Mutations in a Helical Minibinder Against GrlR

The target is GrlR, a negative regulator of the type III secretion system (T3SS), from Rhodospirillales; the sequence used may be one domain of it.

Target sequence: MLGSGPPFAPSLVGRPGEMEALYVIHFNDVSSSEMRNGGVIVLETGRVFGGDSGAFYVGSYEISGRRLRAKATVRFHDAEWENVWGDDAREFEVCFDGECAHDNSEIIGKMWRTDKNNVPISVKLIRVADLP

Starting design, a 90-residue minibinder: SEEELRRLVREAYRLAREDPEFRERYLRLAEAYRRLVREEGMDEEDAAREAFRENGSEPSEEGVEVFLMLYITLRAALGGRADYGVPADA

Predicted starting complex, target first:
């Protein structure tokens, strides 16, 4: 009689892939209607893929509770595009460390480069579509 | 505080868009900053301080932080082209 059921109910266990989605990227408090250089990313199976008008990003993420940590390589595909810090780097690694809202609508955190000492940027990832 | 810094950056962002005198001063700082970082290889905080000095003022630490965040925010929002000054054409 005892011990015949499953070890835990599916509804009580966190769902894998809960944060897997398509997101748009917002910097600081810039409104979405003013983001001319807005980028998109996909989070899926521990992988990060995305891009914007000047660059693309490929990397990975790890989740612990509501915390998401990611690393990605940024590489520019437009010769006239400059990175947001103003130097001449055209390929570099960024880290992101953020927290996902309880309703999964957004992930808010900080982003910084690993190749130089710089001021971290506040970044918001806004969920805009589920994955197929 | 970080919350106060965000408030200052939001106000600076609004002023850069709405106030021609603030925008002109910002653009001079941004041009100097970009040159110092790219052509002279200066560290970002040092370049910001020097940009202020070249333009006639001695910046506070808070002023340097607000400028650096404003620079990043405006380049992310309006485009990453070298001239920053965003062509108004469609």
């Amino acid at each position: 009689m005892l011990g015949s059921g499953p070890p835990f109910a599916p509804s009580l266990v966190g769902r894998p892939g809960e944060m897997e989605a398509l997101y748009v990227i917002h910097f600081n408090d810039v409104s979405s209607s003013e983001m001319r250089n807005g980028g998109v990313i996909v989070l899926e199976t521990g992988r990060v893929f995305g891009g914007d008008s000047g660059a693309f990003y490929v990397g990975s993420y790890e989740i612990s509770g509501r915390r998401l940590r990611a690393k990605a390589t940024v590489r520019f595909h437009d010769a006239e595009w400059e990175n947001v810090w103003g130097d001449d780097a055209r390929e570099f690694e960024v880290c992101f460390d953020g927290e996902c809202a309880h309703d999964n609508s957004e992930i808010i955190g900080k982003m910084w480069r690993t190749d130089k000492n710089n001021v971290p940027i506040s970044v918001k990832l806004i969920r805009v579509a589920d994955l197929p | 505080s970080e919350e106060e810094l965000r408030r200052l950056v939001r106000e600076a962002y609004r002023l850069a868009r709405e106030d021609p005198e603030f925008r002109e001063r910002y653009l001079r700082l941004a041009e100097a900053y970009r040159r110092l970082v790219r052509e002279e290889g200066m560290d970002e905080e040092d370049a910001a301080r020097e940009a202020f000095r070249e333009n006639g003022s001695e910046p506070s630490e808070e002023g340097v932080e607000v400028f650096l965040m404003l620079y990043i925010t405006l380049r992310a929002a309006l485009g990453g082209r070298a001239d920053y000054g965003v062509p108004a054409d469609a």

Every structure and effect described here was computed by a structure prediction model, not measured, and real binding may differ.

The first design carried R17Y/R34Y/A76G. In the starting binder, R17 on helix 1 formed a salt bridge with the target's E34, R34 on helix 2 formed one with the target's E82, and A76 on helix 4 packed against the target's F27. The triple mutant was strongly disfavored by the calculation, and the starting design remained the incumbent. The model found no reliable placement for the mutant, so its new contacts cannot be described. Tyrosine has no positive charge to offer E82 or E34, which may be part of the reason.

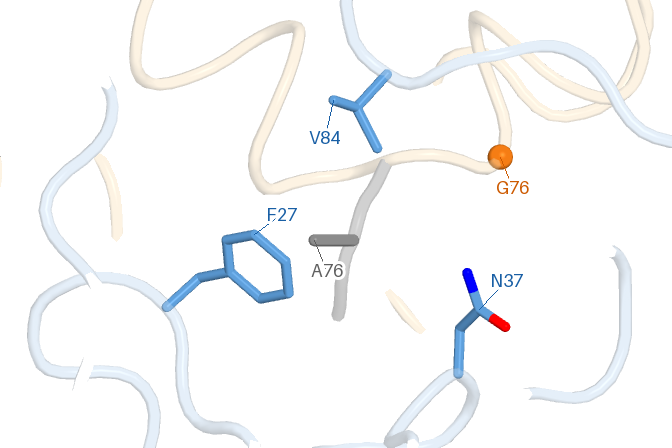
Close-up of A76G, with the variant laid onto the earlier design's pose: the old side chain is gray, the new one orange, and the target's F27, N37 and V84 blue. Dashes in these pictures mark polar contacts in a single prediction; the text follows the consensus of the predictions, so the two can differ.

The next design combined R10T/R38K. R10, on helix 1, formed a salt bridge with the target's D29. R38, on helix 2, made an H-bond to the backbone of the target's D87 and packed on D87 and D88. Predicted affinity fell sharply, and the incumbent was kept. T10 had only slight contact with D29. K38 formed salt bridges with the target's E82 and D88 but lost the H-bond to D87. Lysine keeps arginine's charge but has fewer ways to hydrogen-bond, which may have mattered here.

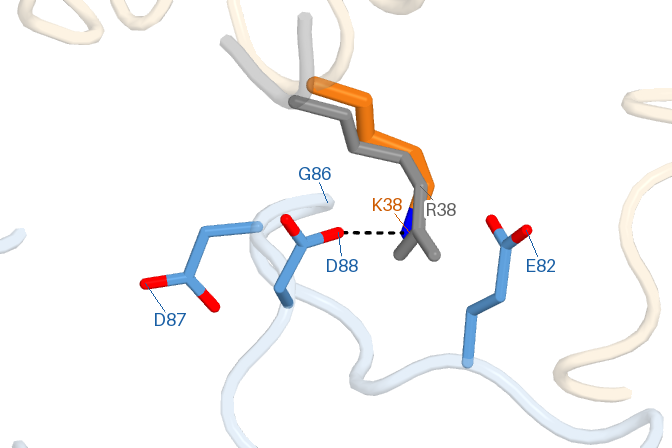
Close-up of R38K, with the target's E82, G86, D87 and D88.

Four mutations followed together: Y13L/I72W/G80R/A82E. Y13, on helix 1, packed on the target's V30. I72, on helix 4, sat against V84, W85 and I121. In the loop after helix 4, the backbone of G80 H-bonded with that of the target's E82, while A82 lightly touched E80 and E82. Computed binding went down by a large margin, and the mutations were dropped. With no dependable pose, the new contacts are unknown. Tryptophan may simply be too large for the place I72 occupied.

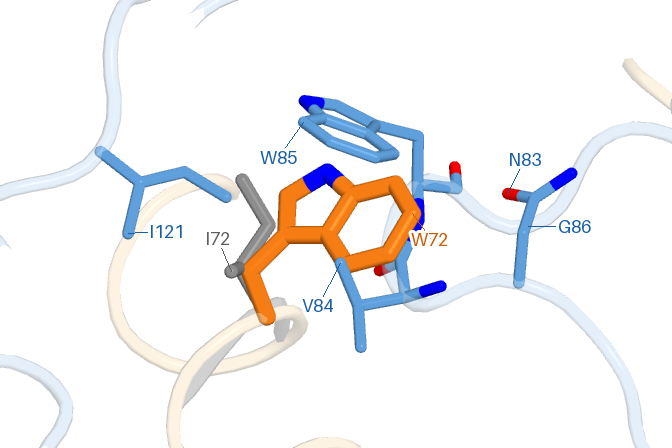
Close-up of I72W, with the variant laid onto the earlier design's pose, showing the target's N83, V84, W85, G86 and I121.

R6Q/A76T/L78Q/G80P came next. R6, on helix 1, lay near the target's K110, two positive charges side by side. A76 packed on F27, L78 on helix 4 made slight contact with E34 and R36, and G80 held its backbone H-bond with E82. The design was disfavored by the calculation, and the incumbent stood. Q6 H-bonded to the target's S122, and T76 packed on both F27 and V84. Q78 still made only light contact, now with E34, R36 and N37. P80 packed on W81, but its backbone H-bond with E82 was gone, a loss that may have outweighed the gains.

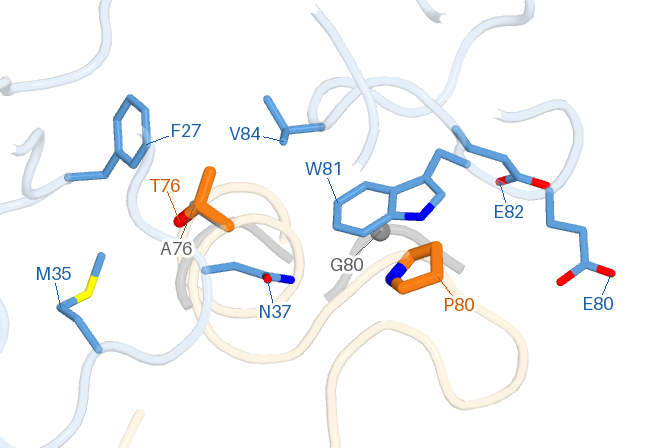
Close-up of A76T and G80P, with the target's F27, M35, N37, E80, W81, E82 and V84.

The following design held E2K/Y13E/R34Q/L78V. E2, on helix 1, formed a salt bridge with the target's K110. Y13 packed on V30, R34 paired with E82, and L78 lightly touched E34 and R36. Predicted affinity was far lower than the incumbent's, and nothing was carried forward. The model gave no trustworthy pose. E2K would set a positive charge where a negative one had paired with K110, a likely source of repulsion.

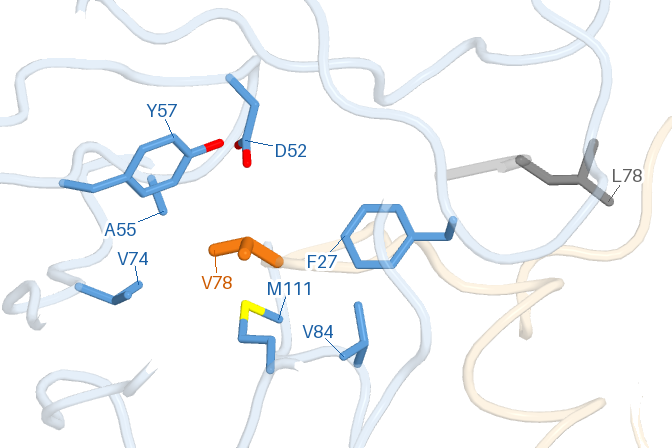
Close-up of L78V, with the variant laid onto the earlier design's pose, showing the target's F27, D52, A55, Y57, V74, V84 and M111.

Y13S/A76N changed two helix positions, one that packed on the target's V30 and one that packed on F27. The calculation strongly disfavored the pair, leaving the incumbent in place. S13 held no lasting contact with the target. N76 H-bonded to the backbone of F27 and packed on M35. Elsewhere, R34 packed on E82 and L78 on F27 and Y57, while I72 lost W85, E44 lost its packing on K116, and A77 lost a backbone H-bond with R36. Serine is probably too small to replace the tyrosine ring against V30.

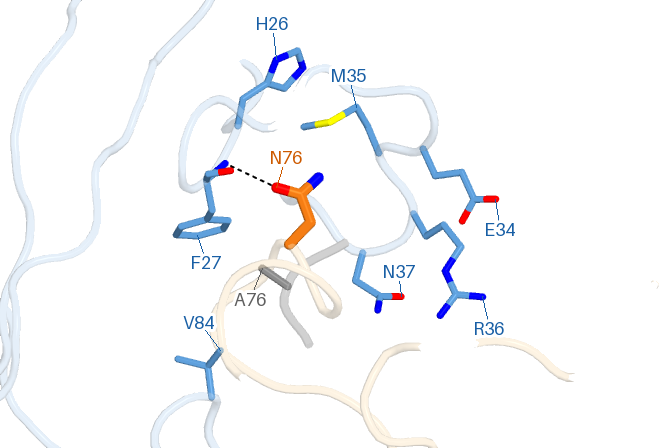
Close-up of A76N, with the target's H26, F27, E34, M35, R36, N37 and V84.

In R10A/Y71F, the first mutation removed the arginine paired with the target's D29. The second changed a helix 4 tyrosine that packed on the target's W85 and G86. Computed binding went down, though not drastically, and the incumbent stayed. F71 kept both packing contacts, whereas A10 lost touch with the target. R38 gained a salt bridge with E82, and R75 an H-bond to the backbone of N83. The lost charge pairing with D29 is the clearest deficit, though the two mutations were not separated.

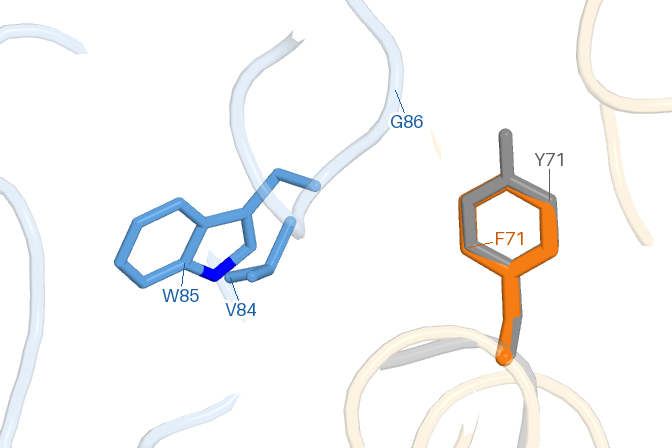
Close-up of Y71F, with the target's V84, W85 and G86.

Next came R6K/Y13A/G79K/A82G. R6 lay near K110, Y13 packed on V30, G79 in the loop lightly touched the target's N37 and W81, and A82 lightly touched E80 and E82. Predicted affinity dropped steeply, and the incumbent was unchanged. The mutant had no believable pose to inspect. Alanine has no ring to fill the space of Y13 against V30, one plausible contributor.

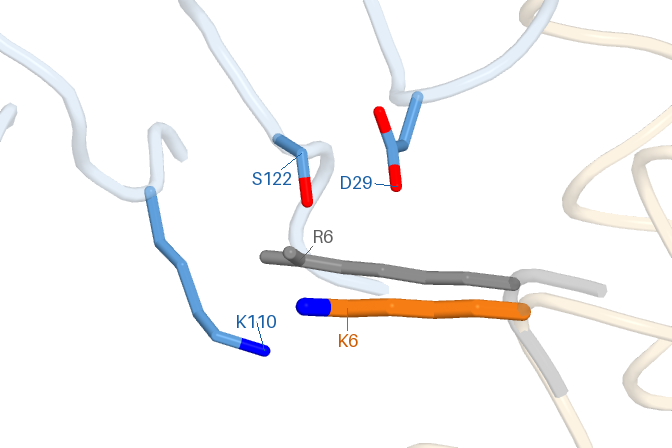
Close-up of R6K, with the target's D29, K110 and S122.

I72G/G80S/A82S was built on the same incumbent. It altered the isoleucine packed against V84, W85 and I121, the glycine whose backbone H-bonded with E82, and the alanine lightly touching E80 and E82. The calculation rated it far below the incumbent, which was retained. Its placement on the target was too uncertain to read contacts from. G72 has no side chain to cover the hydrophobic target residues, which may explain much of the drop.

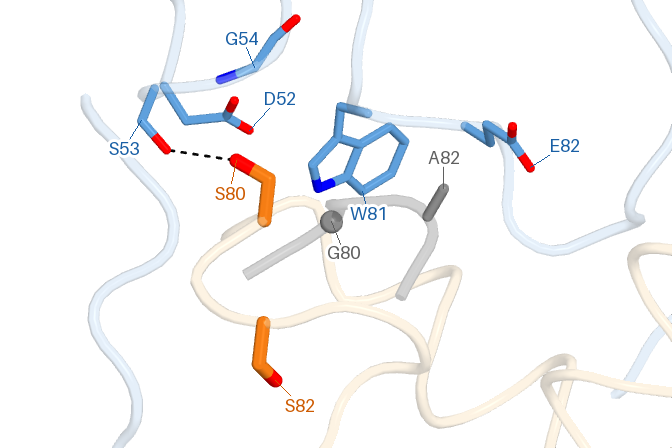
Close-up of G80S and A82S, with the target's D52, S53, G54, W81 and E82.

M69R/G80S paired a helix 4 mutation with the loop serine. M69 packed on the target's V119, and G80 made its usual backbone H-bond with E82. The pair was disfavored, and the incumbent held. S80 kept that backbone H-bond and added one from its side chain to the backbone of E82, and R75 gained H-bonds to the backbones of N83 and V84. R69 had only faint contact with N28 and V119. A charged arginine is probably a poor replacement for methionine beside a valine.

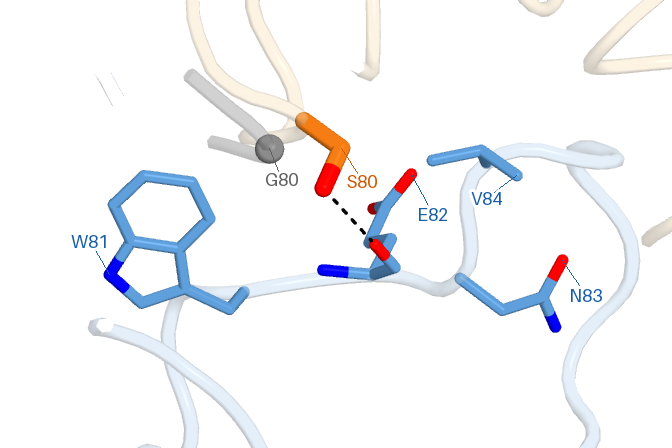
Close-up of G80S, with the target's W81, E82, N83 and V84.

L68V/R81M changed a helix 4 residue with no steady target contact and a loop arginine that formed a salt bridge with the target's E80 and packed on W81. Predicted affinity fell by a wide margin, so neither mutation was kept. V68 lightly touched V119. M81 still packed on W81 but could not pair with E80, and that lost charge is the likeliest cause in view. R38 and R75 gained contacts with E82 and the backbone of N83, without rescuing the prediction.

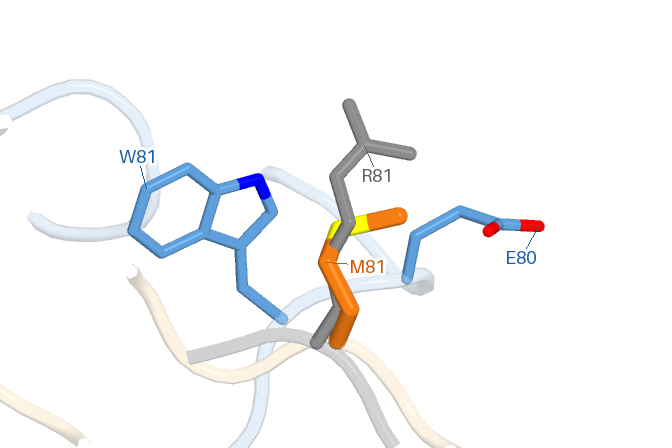
Close-up of R81M, with the target's E80 and W81.

E44L/F52L/S60T came next. E44, on helix 3, packed on the target's W85 and K116 and formed a salt bridge with K116, but also lay near the negative charge of D87. F52 on helix 3 and S60 in a loop did not touch the target. Computed binding went up, and the triple mutant became the incumbent. L44 packed on W85, K116 and V119, and R38 gained a salt bridge with E82. L52 and T60 still made no target contact. Removing a negative charge from beside D87 may have helped, though the contribution of each mutation is unresolved.

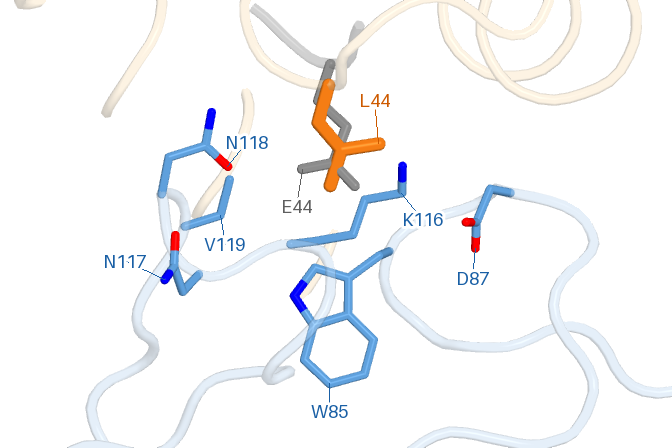
Close-up of E44L, with the target's W85, D87, K116, N117, N118 and V119.

On this new background, R6W/R38F/D43A/I72L was tried. R6 now formed a salt bridge with D29. R38 paired with E82, H-bonded to the backbone of D87 and packed on D87 and D88. D43, in a loop, grazed N118, and I72 packed on V84, W85 and I121. The design was strongly disfavored, and the incumbent survived. No firm pose emerged. Phenylalanine can neither pair with E82 nor H-bond to D87, so R38F is a reasonable suspect.

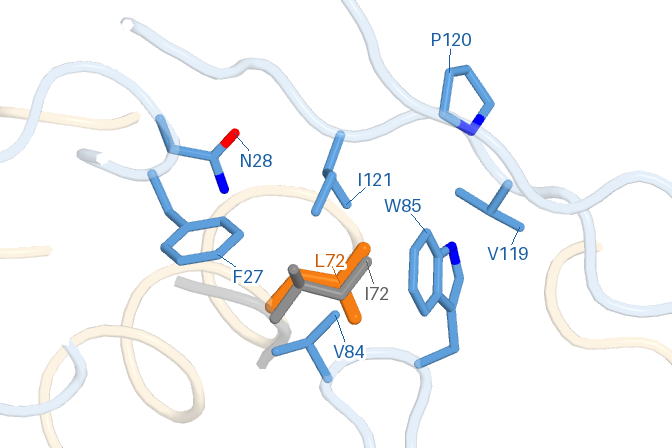
Close-up of I72L, with the target's F27, N28, V84, W85, V119, P120 and I121.

R38H/L44Y/R81K/A90R touched four positions: the arginine bound to E82 and D87, the new leucine packed on W85, K116 and V119, the loop arginine paired with E80, and a terminal residue away from the target. Predicted affinity was much lower, and the incumbent remained. K81 formed salt bridges with D78 and E80 and kept W81. Y44 packed on W85, N118 and V119 and H-bonded to the backbones of N118 and V119. R90 touched nothing. H38 packed on G86 and D87 and H-bonded to the backbone of G86, but lost E82, perhaps because histidine is at best weakly charged.

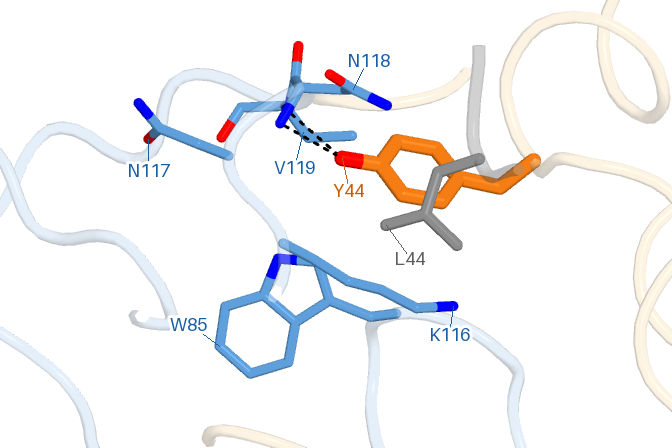
Close-up of L44Y, with the target's W85, K116, N117, N118 and V119.

Y33K/L44R/A76V came after it. Y33, on helix 2, H-bonded to the backbone of W85; L44 packed on W85, K116 and V119; and A76 packed on F27 and shared a backbone H-bond with N37. The calculation placed this design far below the incumbent, which was not replaced. The model could not settle how it sat. R44 would bring a positive charge close to the target's K116, which may have hurt.

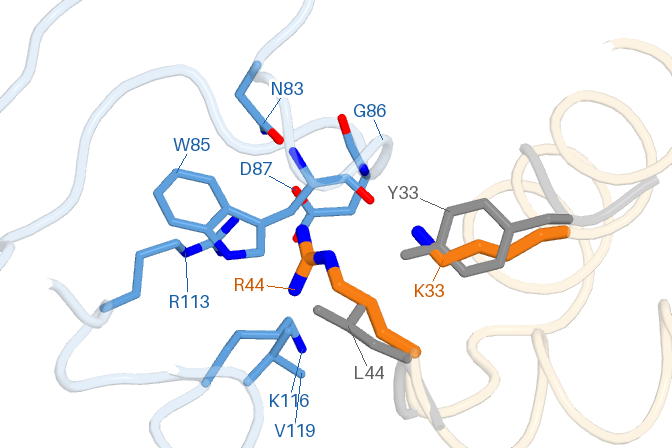
Close-up of L44R and Y33K, with the variant laid onto the earlier design's pose, showing the target's N83, W85, G86, D87, R113, K116 and V119.

E45V/A77V changed a helix 3 glutamate that lightly touched N118 and a helix 4 alanine that packed on M35 and shared a backbone H-bond with R36. The pair was favored by the calculation and became the incumbent. V45 packed on N118. V77 made only light contact with V30, E34, M35 and R36, and its H-bond with R36 was gone. The contacts offer no clear reason for the gain, nor do they show which mutation produced it.

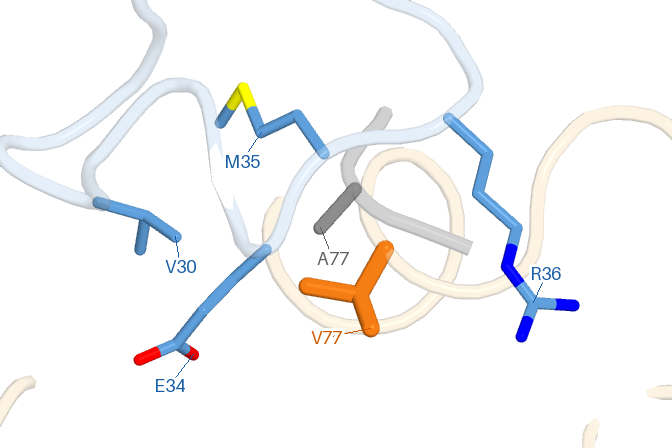
Close-up of A77V, with the target's V30, E34, M35 and R36.

R6A/R34M/A76E/G79H altered R6, paired with D29; R34, paired with E82; A76, packed on F27 and M35 with a backbone H-bond to N37; and G79, which lightly touched R36, N37 and W81. Computed binding went down sharply, and the incumbent stayed. The whole binder shifted on the target. A6 and H79 had no steady contact, M34 only brushed G86, and E76 kept M35 but lost F27. L44 moved from V119 to D87, and R38 H-bonded to the backbone of G86 instead of D87. The uncharged M34 could not pair with E82, one probable factor.

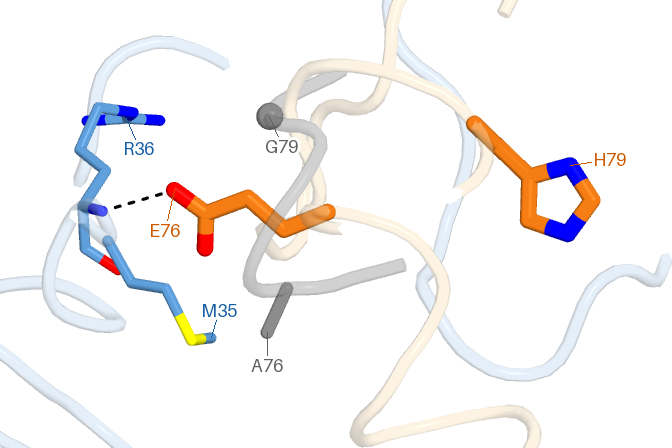
Close-up of A76E and G79H, with the old binder laid onto the new pose, showing the target's M35 and R36.

R6Q/M69Q/V77E/L78F was next. R6 formed a salt bridge with D29, M69 lightly touched N28, V119 and P120, V77 lightly touched V30, E34, M35 and R36, and L78 lightly touched R36. Predicted affinity rose, and all four mutations were carried forward. Q6 H-bonded to N28 and S122. Q69 H-bonded to N28 and to the backbone of P120, while E77 and F78 both packed on R36. V9 gained packing on N28 and R38 on G86, although R17 lost its salt bridge with E34. Neutral, polar glutamine suits the polar N28, a likely contributor among four untested separately.

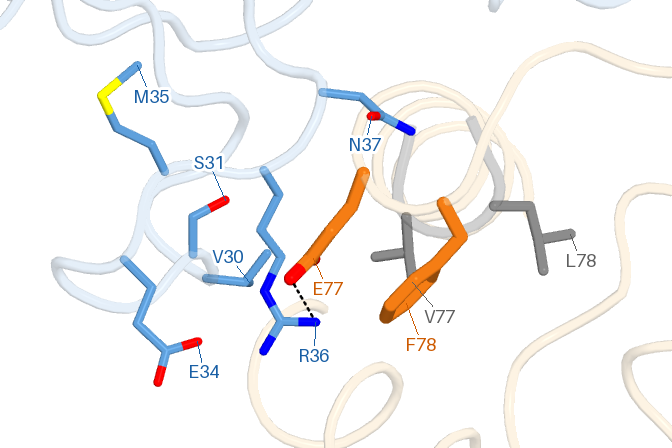
Close-up of V77E and L78F, with the target's V30, S31, E34, M35, R36 and N37.

R10W/Q69R/A76K was then made from that incumbent. R10 now packed on V30, Q69 H-bonded to N28 and the backbone of P120, and A76 packed on F27. The calculation strongly disfavored the change, and the incumbent was kept. W10 still packed on V30. K76 packed on F27, N37, G38 and V84 and formed a salt bridge with D52. R69, however, sat near K110, and Q6 lost its H-bond to N28. Repulsion between R69 and K110 is a plausible cause.

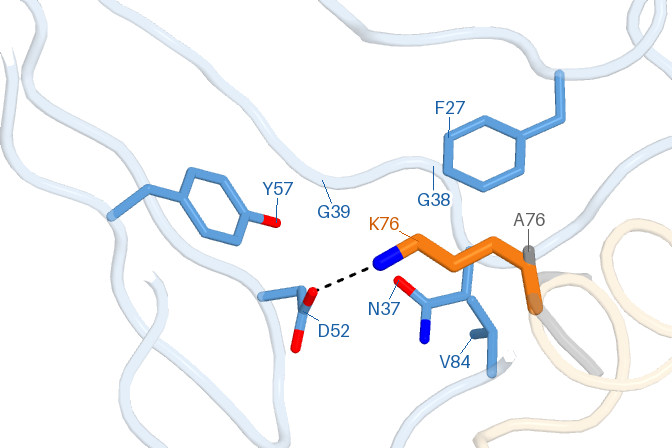
Close-up of A76K, with the target's F27, N37, G38, G39, D52, Y57 and V84.

The best design overall was therefore the one carrying R6Q/E44L/E45V/F52L/S60T/M69Q/A77E/L78F relative to the start, with a predicted affinity far higher than the starting design's: SEEELQRLVREAYRLAREDPEFRERYLRLAEAYRRLVREEGMDLVDAAREALRENGSEPTEEGVEVFLQLYITLRAEFGGRADYGVPADA

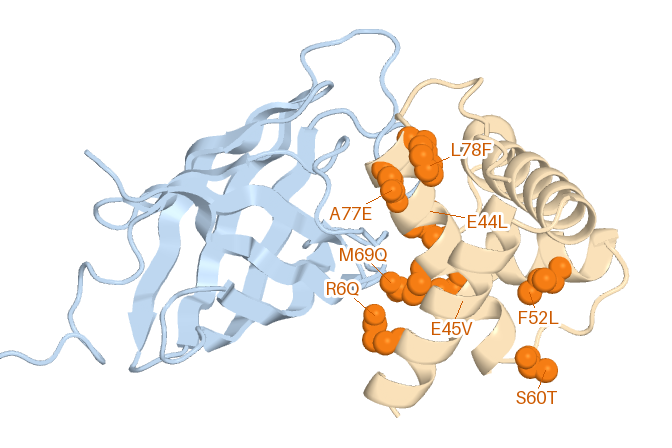
The whole final complex, with the target pale blue, the binder pale orange, and the side chains that differ from the start shown as orange spheres.

What the predictions favor is a binder whose charges answer those of the target. Arginines at binder positions 34, 38 and 81 face the target's acidic E82, D87, D88, D78 and E80. Every replacement tried at these three positions came in a design that fell far behind, including lysine at 38 and 81. E2 supplies the opposite charge to the target's K110, and the one design that reversed it fared badly.

Between these charges, the predictions favor a hydrophobic center. I72 covers V84, W85, V119 and I121, and tryptophan, glycine and leucine there all appeared in failing designs. Y13 packs on V30, where leucine, glutamate, serine and alanine did no better. L44 packs on W85 and V119; it arrived in a favored design, while tyrosine and arginine at that position came in disfavored ones.

Near N28, the predictions favor neutral, polar side chains: Q6 and Q69 both H-bond to it. Glutamine at 6 also appeared in a disfavored design, so it is no guarantee. Arginine at 69 was in a losing design both times, and a positive charge near K110 is best avoided. By R36, E77 and F78 are favored as part of a group.

Small residues matter too. A76 lies against F27, and all six replacements tried, smaller or larger, came in disfavored designs, even when they added contacts. G80 shares a backbone H-bond with E82, and arginine, proline and serine there fared no better. Since nearly all these mutations were tested in combination, each lesson is a well-supported suspicion, not an isolated effect.